A helical minibinder for an acidic site on a C39 peptidase domain

A surface that mixes carboxylates with hydrophobic side chains poses a double problem: a binder must cover the nonpolar patches without stranding the neighbouring charges away from water. The target, a cysteine peptidase family C39 domain-containing protein from Gammaproteobacteria, presents such a surface. All structures and binding outcomes here are calculated, and none is measured.

Target sequence: MNKNQLVVQEDEWGCGVACVASLLGITYIDAMDRLQEANLHKIDFANEGLELEPIISVLKKAGMRVSIENNLKLWPIGTIAFLNENDGDYKGSGHYLLRTTEGWMDPWYNVLYQNPQPRQAKFRKLLPRNTSVQAALVPEAG

Starting binder, 85 residues: GPRREKNYTPAMHETVTATWVVMRDARRAGLLTDDAYRALWAELFGQVDAAELEAFQDRLARDHGALAPAVGRAQRRWAELRRRE

Here is the predicted structure of the unmutated complex.
């Protein structure tokens, strides 16, 4: 299922959208539409942030069940992790990354280094320093 | 700029959703490019009150004539819902 595709977040709020697109092997816009449909009670996740519930719903409709974890020692392939930075640039907003065979797909790898550079996605070998996993969506064994 | 608070009634929630569906279906049908759709998406979900939403719907129908019948249906449905509010 994991296609090892780098997906750049096309919006400042779009890291979770990019992770869903990469995980499901669909386009960013298709993932955005599915997440918007799942998030209709809030009508605009761009201003409210993308919560775990719409992501879980989209994954379930795609045939993928996940459980919420926050303290695993190893993260399985297909895990979407929501990170807090302890002292960093995420500052309470958090950031989504996807665990793949190539490492952690980070939809906005260059968030810290260059502004106003175009956003870049990259695979990280390790989660960014000074972060902690607030919650993660871990694929369930089927 | 500063975040503007949305002043949405239930009828406005339904109308925003219906307008989004028009745009989504139009993109899927090839009537909007991906870039046009994303720009329109950002505009639609940036509207904070009824006046802005009405103006957006008028612009959408005017600037994208192929969508005008579907936009018109959403506008008429919204008018009906507002009479009940």
């Amino acid at each position: 299922m994991n296609k090892n595709q780098l997906v750049v977040q096309e919006d400042e709020w779009g890291c979770g959208v990019a992770c869903v697109a990469s995980l499901l092997g669909i386009t960013y816009i298709d993932a955005m539409d599915r997440l918007q449909e799942a998030n209709l009670h809030k009508i605009d996740f761009a201003n409210e942030g993308l919560e775990l519930e719409p992501i879980i719903s989209v994954l379930k409709k795609a045939g993928m069940r996940v459980s919420i974890e926050n303290n695993l020692k190893l993260w399985p392939i297909g895990t979407i992790a929501f990170l807090n930075e302890n002292d960093g640039d995420y500052k309470g907003s958090g950031h989504y990354l996807l665990r793949t065979t190539e490492g952690w797909m980070d939809p906005w790898y260059n968030v810290l280094y260059q502004n106003p550079q175009p956003r870049q996605a990259k695979f990280r070998k390790l989660l960014p320093r000074n972060t902690s996993v607030q919650a993660a969506l871990v694929p369930e064994a089927g | 700029g500063p975040r503007r608070e949305k002043n949405y009634t239930p009828a406005m929630h339904e109308t925003v959703t219906a307008t989004w569906v028009v745009m989504r279906d139009a993109r899927r049908a090839g009537l909007l490019t991906d870039d046009a759709y994303r720009a329109l998406w950002a505009e639609l979900f940036g509207q904070v009150d009824a006046a802005e939403l009405e103006a957006f719907q008028d612009r959408l129908a005017r600037d994208h004539g192929a969508l005008a019948p579907a936009v018109g249906r959403a506008q008429r449905r919204w008018a009906e819902l507002r009479r009940r509010e």

The binder engages through an N-terminal loop and its first two helices. Its Lys6, Arg24, Arg27 and Arg38 meet target carboxylates, while its Trp20, Tyr37, Trp41 and Phe45 supply aromatic packing. Each variant is built on the running best and compared with it, and its swaps are kept only if the prediction improves.

With R24N and D34Q, the modelled interface deteriorates sharply, and no reliable binding mode emerges. Arg24 in the first helix forms a salt bridge with target Glu37, which a short, neutral asparagine cannot reproduce. Asp34 in the second helix rests against target Ile29, so either swap could be responsible.

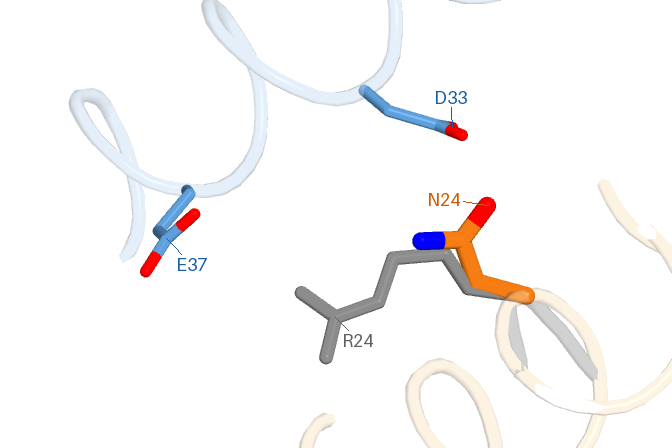
R24N overlaid on the earlier pose near target Asp33 and Glu37, with the old side chain gray, the new one orange and target residues blue. In every panel, a dashed line is a polar contact in that particular model; the text counts only contacts that most of the models share.

The variant carrying R24Y and R28Y is strongly disfavored by the calculation and cannot be placed with confidence. Arg28 only grazes target Asp33, so the likelier cost is again the charge at position 24, for which an aromatic ring may be a poor substitute.

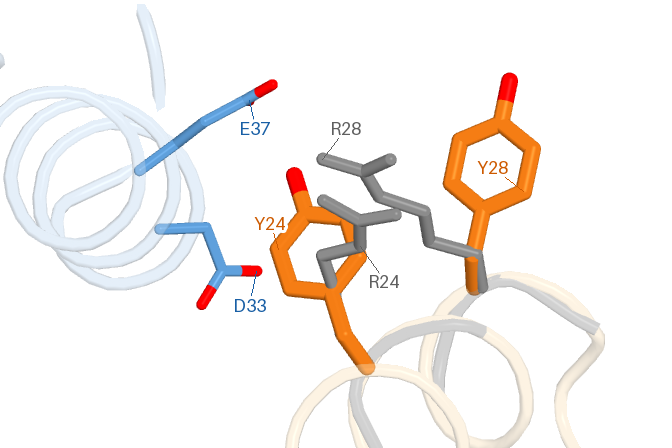
R24Y and R28Y overlaid on the earlier pose near target Asp33 and Glu37.

R27H with W41F comes out ahead in the prediction and becomes the running best. His27 still lies against target Ile29 but gives up the arginine's salt bridges to Asp30 and Asp33. In the second helix, Phe41 retains target Trp13 and Met32 and exchanges Ala46 for Gln36 and Phe45, while binder Arg38 gains target Tyr28. The smaller ring may seat better, although neither swap is tested alone.

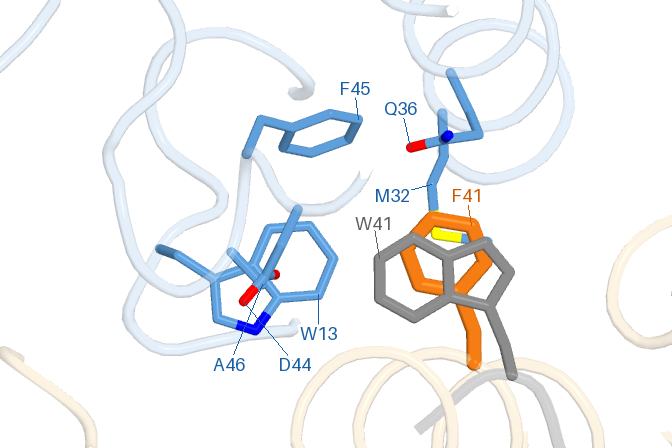
W41F among target Trp13, Met32, Gln36, Phe45 and Ala46.

H13I and R28L together underperform in silico. These first-helix positions lose, respectively, packing against target Ile43 and a salt bridge that Arg28 makes with Asp33 in the running best. Neither aliphatic replacement finds a lasting partner, and binder Arg38 also releases target Asp11.

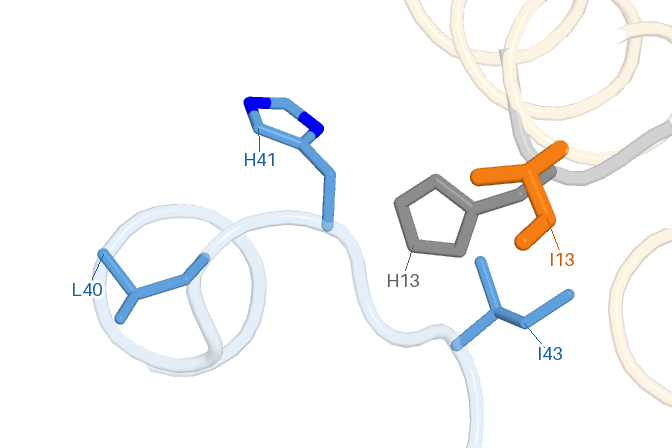
H13I near target Leu40, His41 and Ile43.

Combining H13W with R38H leaves the design far behind in the prediction, without a dependable pose. Arg38 in the second helix pairs with target Glu10 and Asp11 and hydrogen-bonds to the Glu10 backbone. Histidine is shorter and mostly neutral, and probably cannot do this, though tryptophan may also crowd target Ile43.

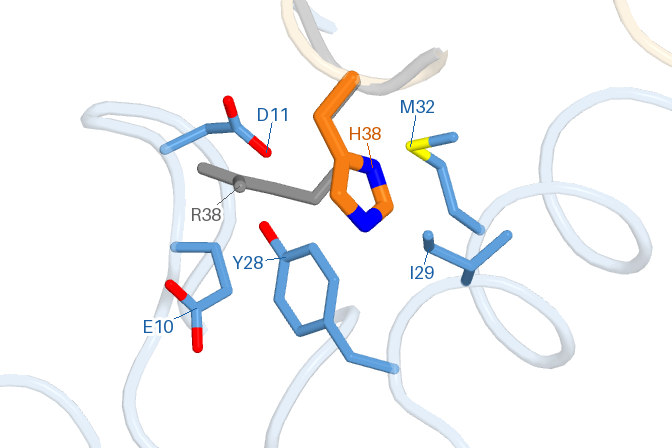
R38H overlaid on the earlier pose near target Glu10, Asp11, Tyr28 and Ile29.

W20K and R38M make the modelled interface deteriorate severely, and its geometry becomes uncertain. Lysine removes a broad first-helix ring lying across target Asp33, Gln36 and Glu37. Methionine offers a chain that could pack on target Ile29, but no charge for Glu10 and Asp11.

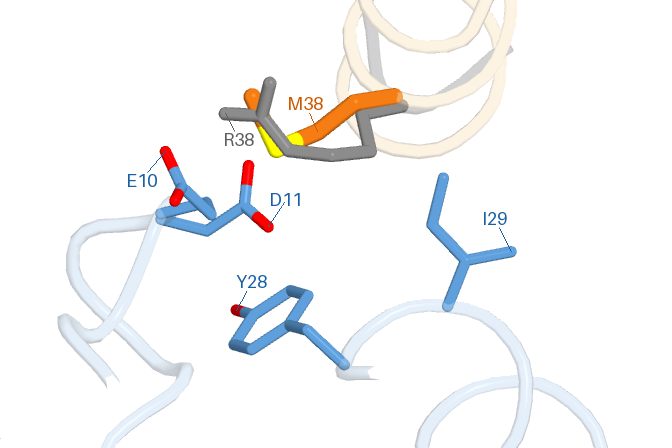
R38M overlaid on the earlier pose near target Glu10, Asp11, Tyr28 and Ile29.

V21R with R38K outperforms the running best by a wide margin in silico, and both swaps are carried forward. Val21 in the first helix has no persistent partner, whereas Arg21 forms a salt bridge with target Glu37. Lys38 gives up the backbone hydrogen bond but still pairs with Glu10 and Asp11, and its chain adds Met32 to the packing on Tyr28 and Ile29. Elsewhere, binder Arg3 gains a hydrogen bond to the backbone of target Asn47, and Arg28 loses its bridge to Asp33. Better charge matching plausibly contributes to the gain.

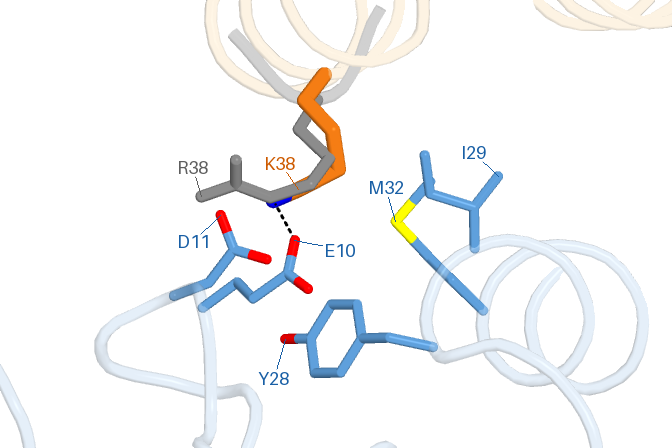
R38K beside target Glu10, Asp11, Tyr28, Ile29 and Met32.

The calculation disfavors V16I with F41I. Position 16 in the first helix touches target Ile43 either way, but Ile41 only brushes Met32 and leaves Trp13 and Gln36. Binder Tyr37 also loses target Met32, and binder Phe45 its backbone hydrogen bond to Asn47. A short, branched chain seems unable to fill the ring's place.

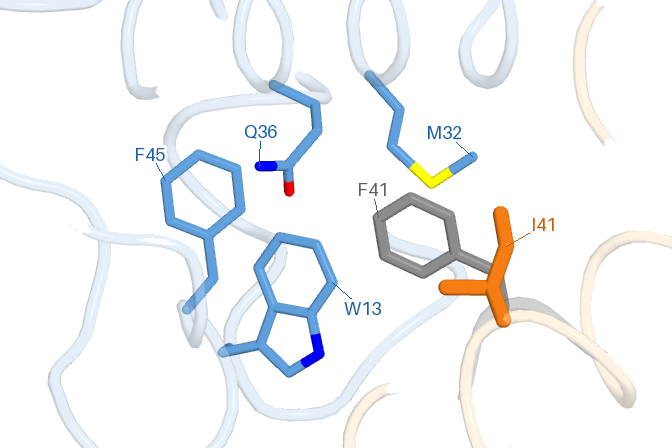
F41I near target Trp13, Met32, Gln36 and Phe45.

R28A and K38R come out behind in the prediction. Alanine removes only a glancing contact with target Asp33. Arg38 recovers the hydrogen bond to the Glu10 backbone but keeps a salt bridge only with Asp11, and binder Arg3 loses its hydrogen bond to target Asn47. Lysine may suit the acidic pair better.

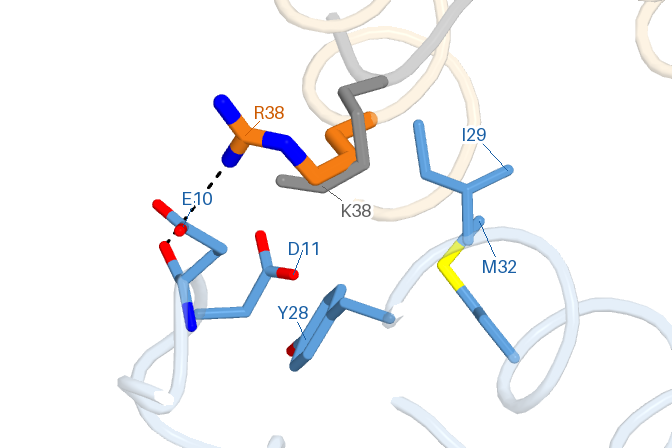
K38R beside target Glu10, Asp11, Tyr28, Ile29 and Met32.

Under R3A and K6A, the modelled interface deteriorates greatly. The binder's loop loses both Arg3's hold on target Asn47 and Lys6's salt bridge to Asp44. Binder His13 and Trp20 also part from target Ile43 and Leu40, suggesting that the loop helps to position the first helix.

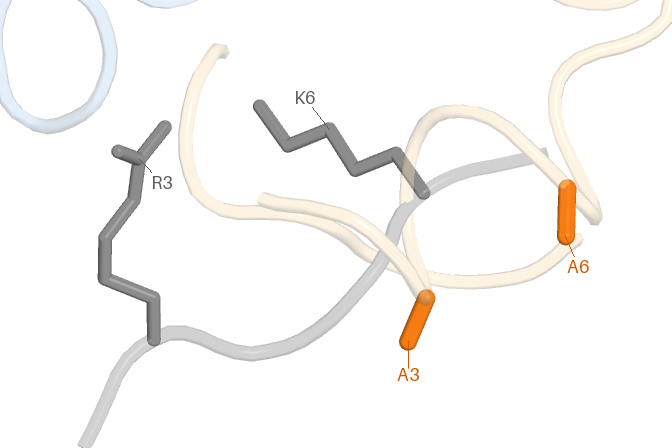
R3A and K6A, with the old binder overlaid on the new pose and no target residue close enough to draw.

V16I paired with F41P underperforms heavily in silico and yields no trustworthy complex. Since V16I preserves contact with target Ile43 in the earlier variant, proline is the main suspect: it removes the ring facing Trp13 and Met32 and lacks the backbone amide hydrogen that a helix needs.

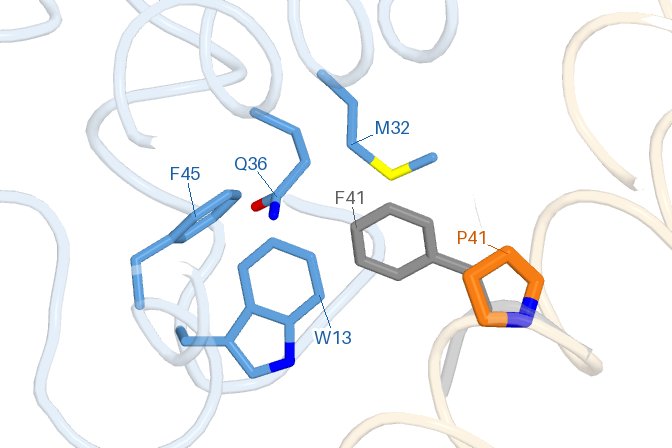
F41P overlaid on the earlier pose near target Trp13, Met32, Gln36 and Phe45.

R3H with K38R is disfavored by the calculation. His3 hydrogen-bonds to target Asn47 and Glu48, and binder Arg28 regains Asp33. Arg38, however, pairs only with Glu10 and loses Met32, again suggesting that arginine serves this spot less fully than lysine.

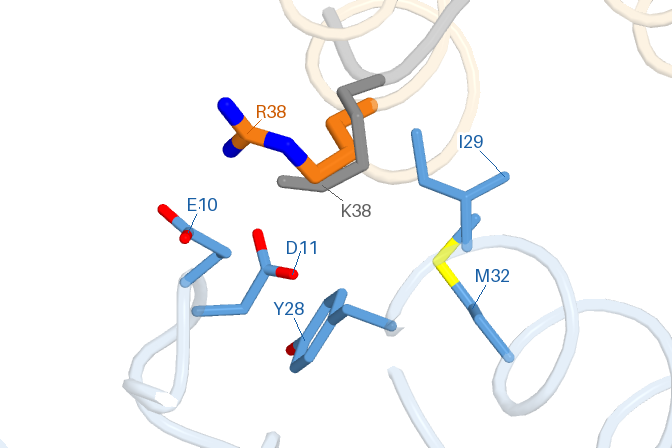
K38R near target Glu10, Asp11, Tyr28, Ile29 and Met32.

K6R and F41M fall far behind in the prediction. Arg6 preserves the salt bridge to target Asp44, but Met41 keeps only Met32, abandoning Trp13 and Gln36. Binder His13 and Tyr37 lose target Ile43 and Met32, and binder Phe45 loses its backbone bond to Asn47. As with isoleucine, the missing ring is a plausible cause.

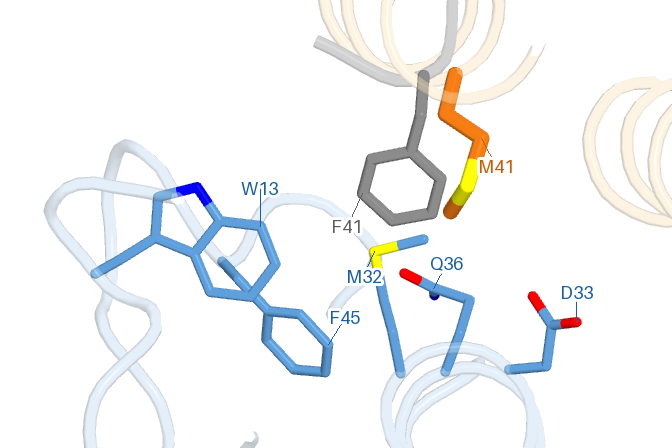
F41M near target Trp13, Met32, Gln36 and Phe45.

K6V with T17F is heavily disfavored by the calculation, which settles on no convincing pose. Valine cannot pair with target Asp44, and phenylalanine may be too bulky where Thr17 in the first helix meets Leu40. Their effects cannot be separated.

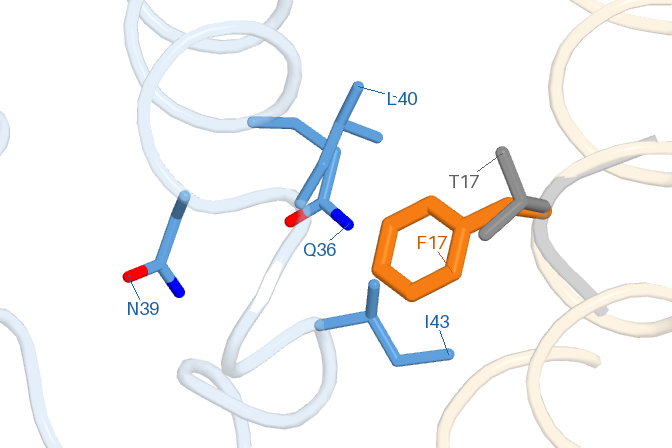
T17F overlaid on the earlier pose near target Gln36, Asn39, Leu40 and Ile43.

With K38A and F41Y, the modelled interface deteriorates drastically, leaving the binder's placement unresolved. Alanine removes the charge facing target Glu10 and Asp11 and the chain covering Tyr28, Ile29 and Met32. This loss could suffice, so little is learned about tyrosine beside Trp13.

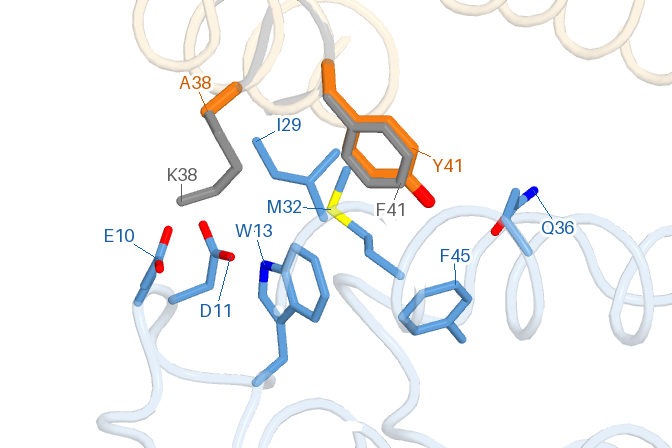
K38A and F41Y overlaid on the earlier pose near target Glu10, Asp11, Trp13 and Met32.

K38R and F41W, both starting residues restored, underperform in silico. Trp41 keeps the phenylalanine's partners and adds target Phe45 and Ala46. Arg38 hydrogen-bonds to the Glu10 backbone but loses Tyr28, Met32 and the Glu10 salt bridge. The wider packing at position 41 brings no net benefit in this combination.

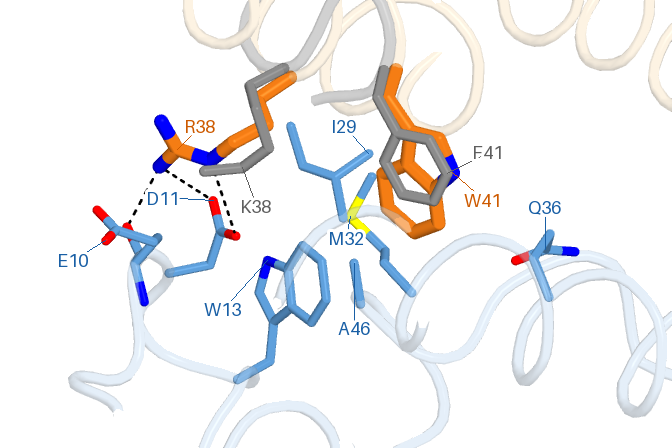
K38R and F41W near target Glu10, Asp11, Trp13, Met32 and Ala46.

A42N with D58A is favored by the calculation and becomes the running best. Asn42 in the second helix hydrogen-bonds to target Asp11 where alanine has no steady partner, although binder Trp20 loses target Leu40. Position 58 in the third helix has no lasting target contact in either form. The new bond is the visible explanation, but removing a negative charge may also help against an acidic target.

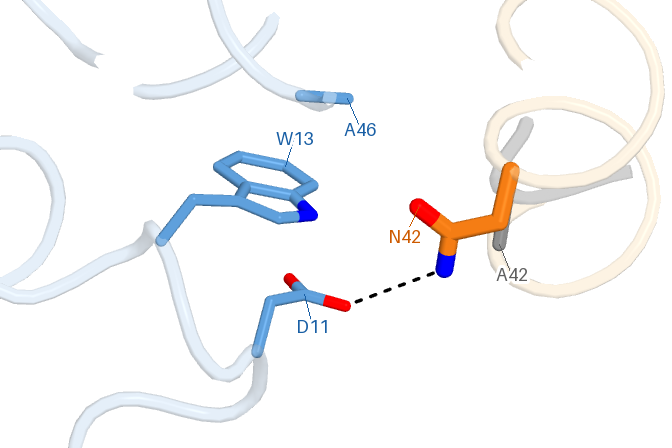
A42N near target Asp11, Trp13 and Ala46.

The best design overall carries V21R, R27H, R38K, W41F, A42N and D58A. It comes out far ahead of the start in the prediction, with a confidently modelled interface.

Final sequence: GPRREKNYTPAMHETVTATWRVMRDAHRAGLLTDDAYKALFNELFGQVDAAELEAFQARLARDHGALAPAVGRAQRRWAELRRRE

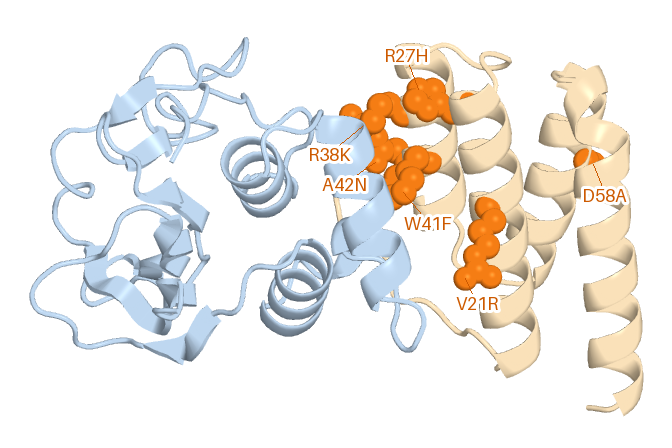
The final complex, with the target pale blue, the binder pale orange and the side chains that differ from the start as orange spheres.

Because every variant contains two swaps, the preferences of single positions remain inferences. The predictions favor positive charge at particular carboxylates: binder Lys6 at target Asp44, Arg21 and Arg24 at Glu37, and Lys38 between Glu10 and Asp11, with Asn42 as a further donor to Asp11. The starting salt bridges from position 27 appear dispensable.

Between these charges, the predictions favor an aromatic ring, preferably phenylalanine, at binder position 41 against target Trp13 and Met32. The binder's Trp20, Tyr37 and Phe45 extend the packing over target Ile29 and the helix bearing Asp33 and Gln36, while its Tyr8, His13 and Thr17 cover target Ile43 and Leu40. The calculation disfavors variants that neutralize positions 6, 24 or 38, return Lys38 to arginine, or put a nonaromatic residue at 41, and it gives reason for caution over replacing His13 or Trp20 or enlarging Thr17.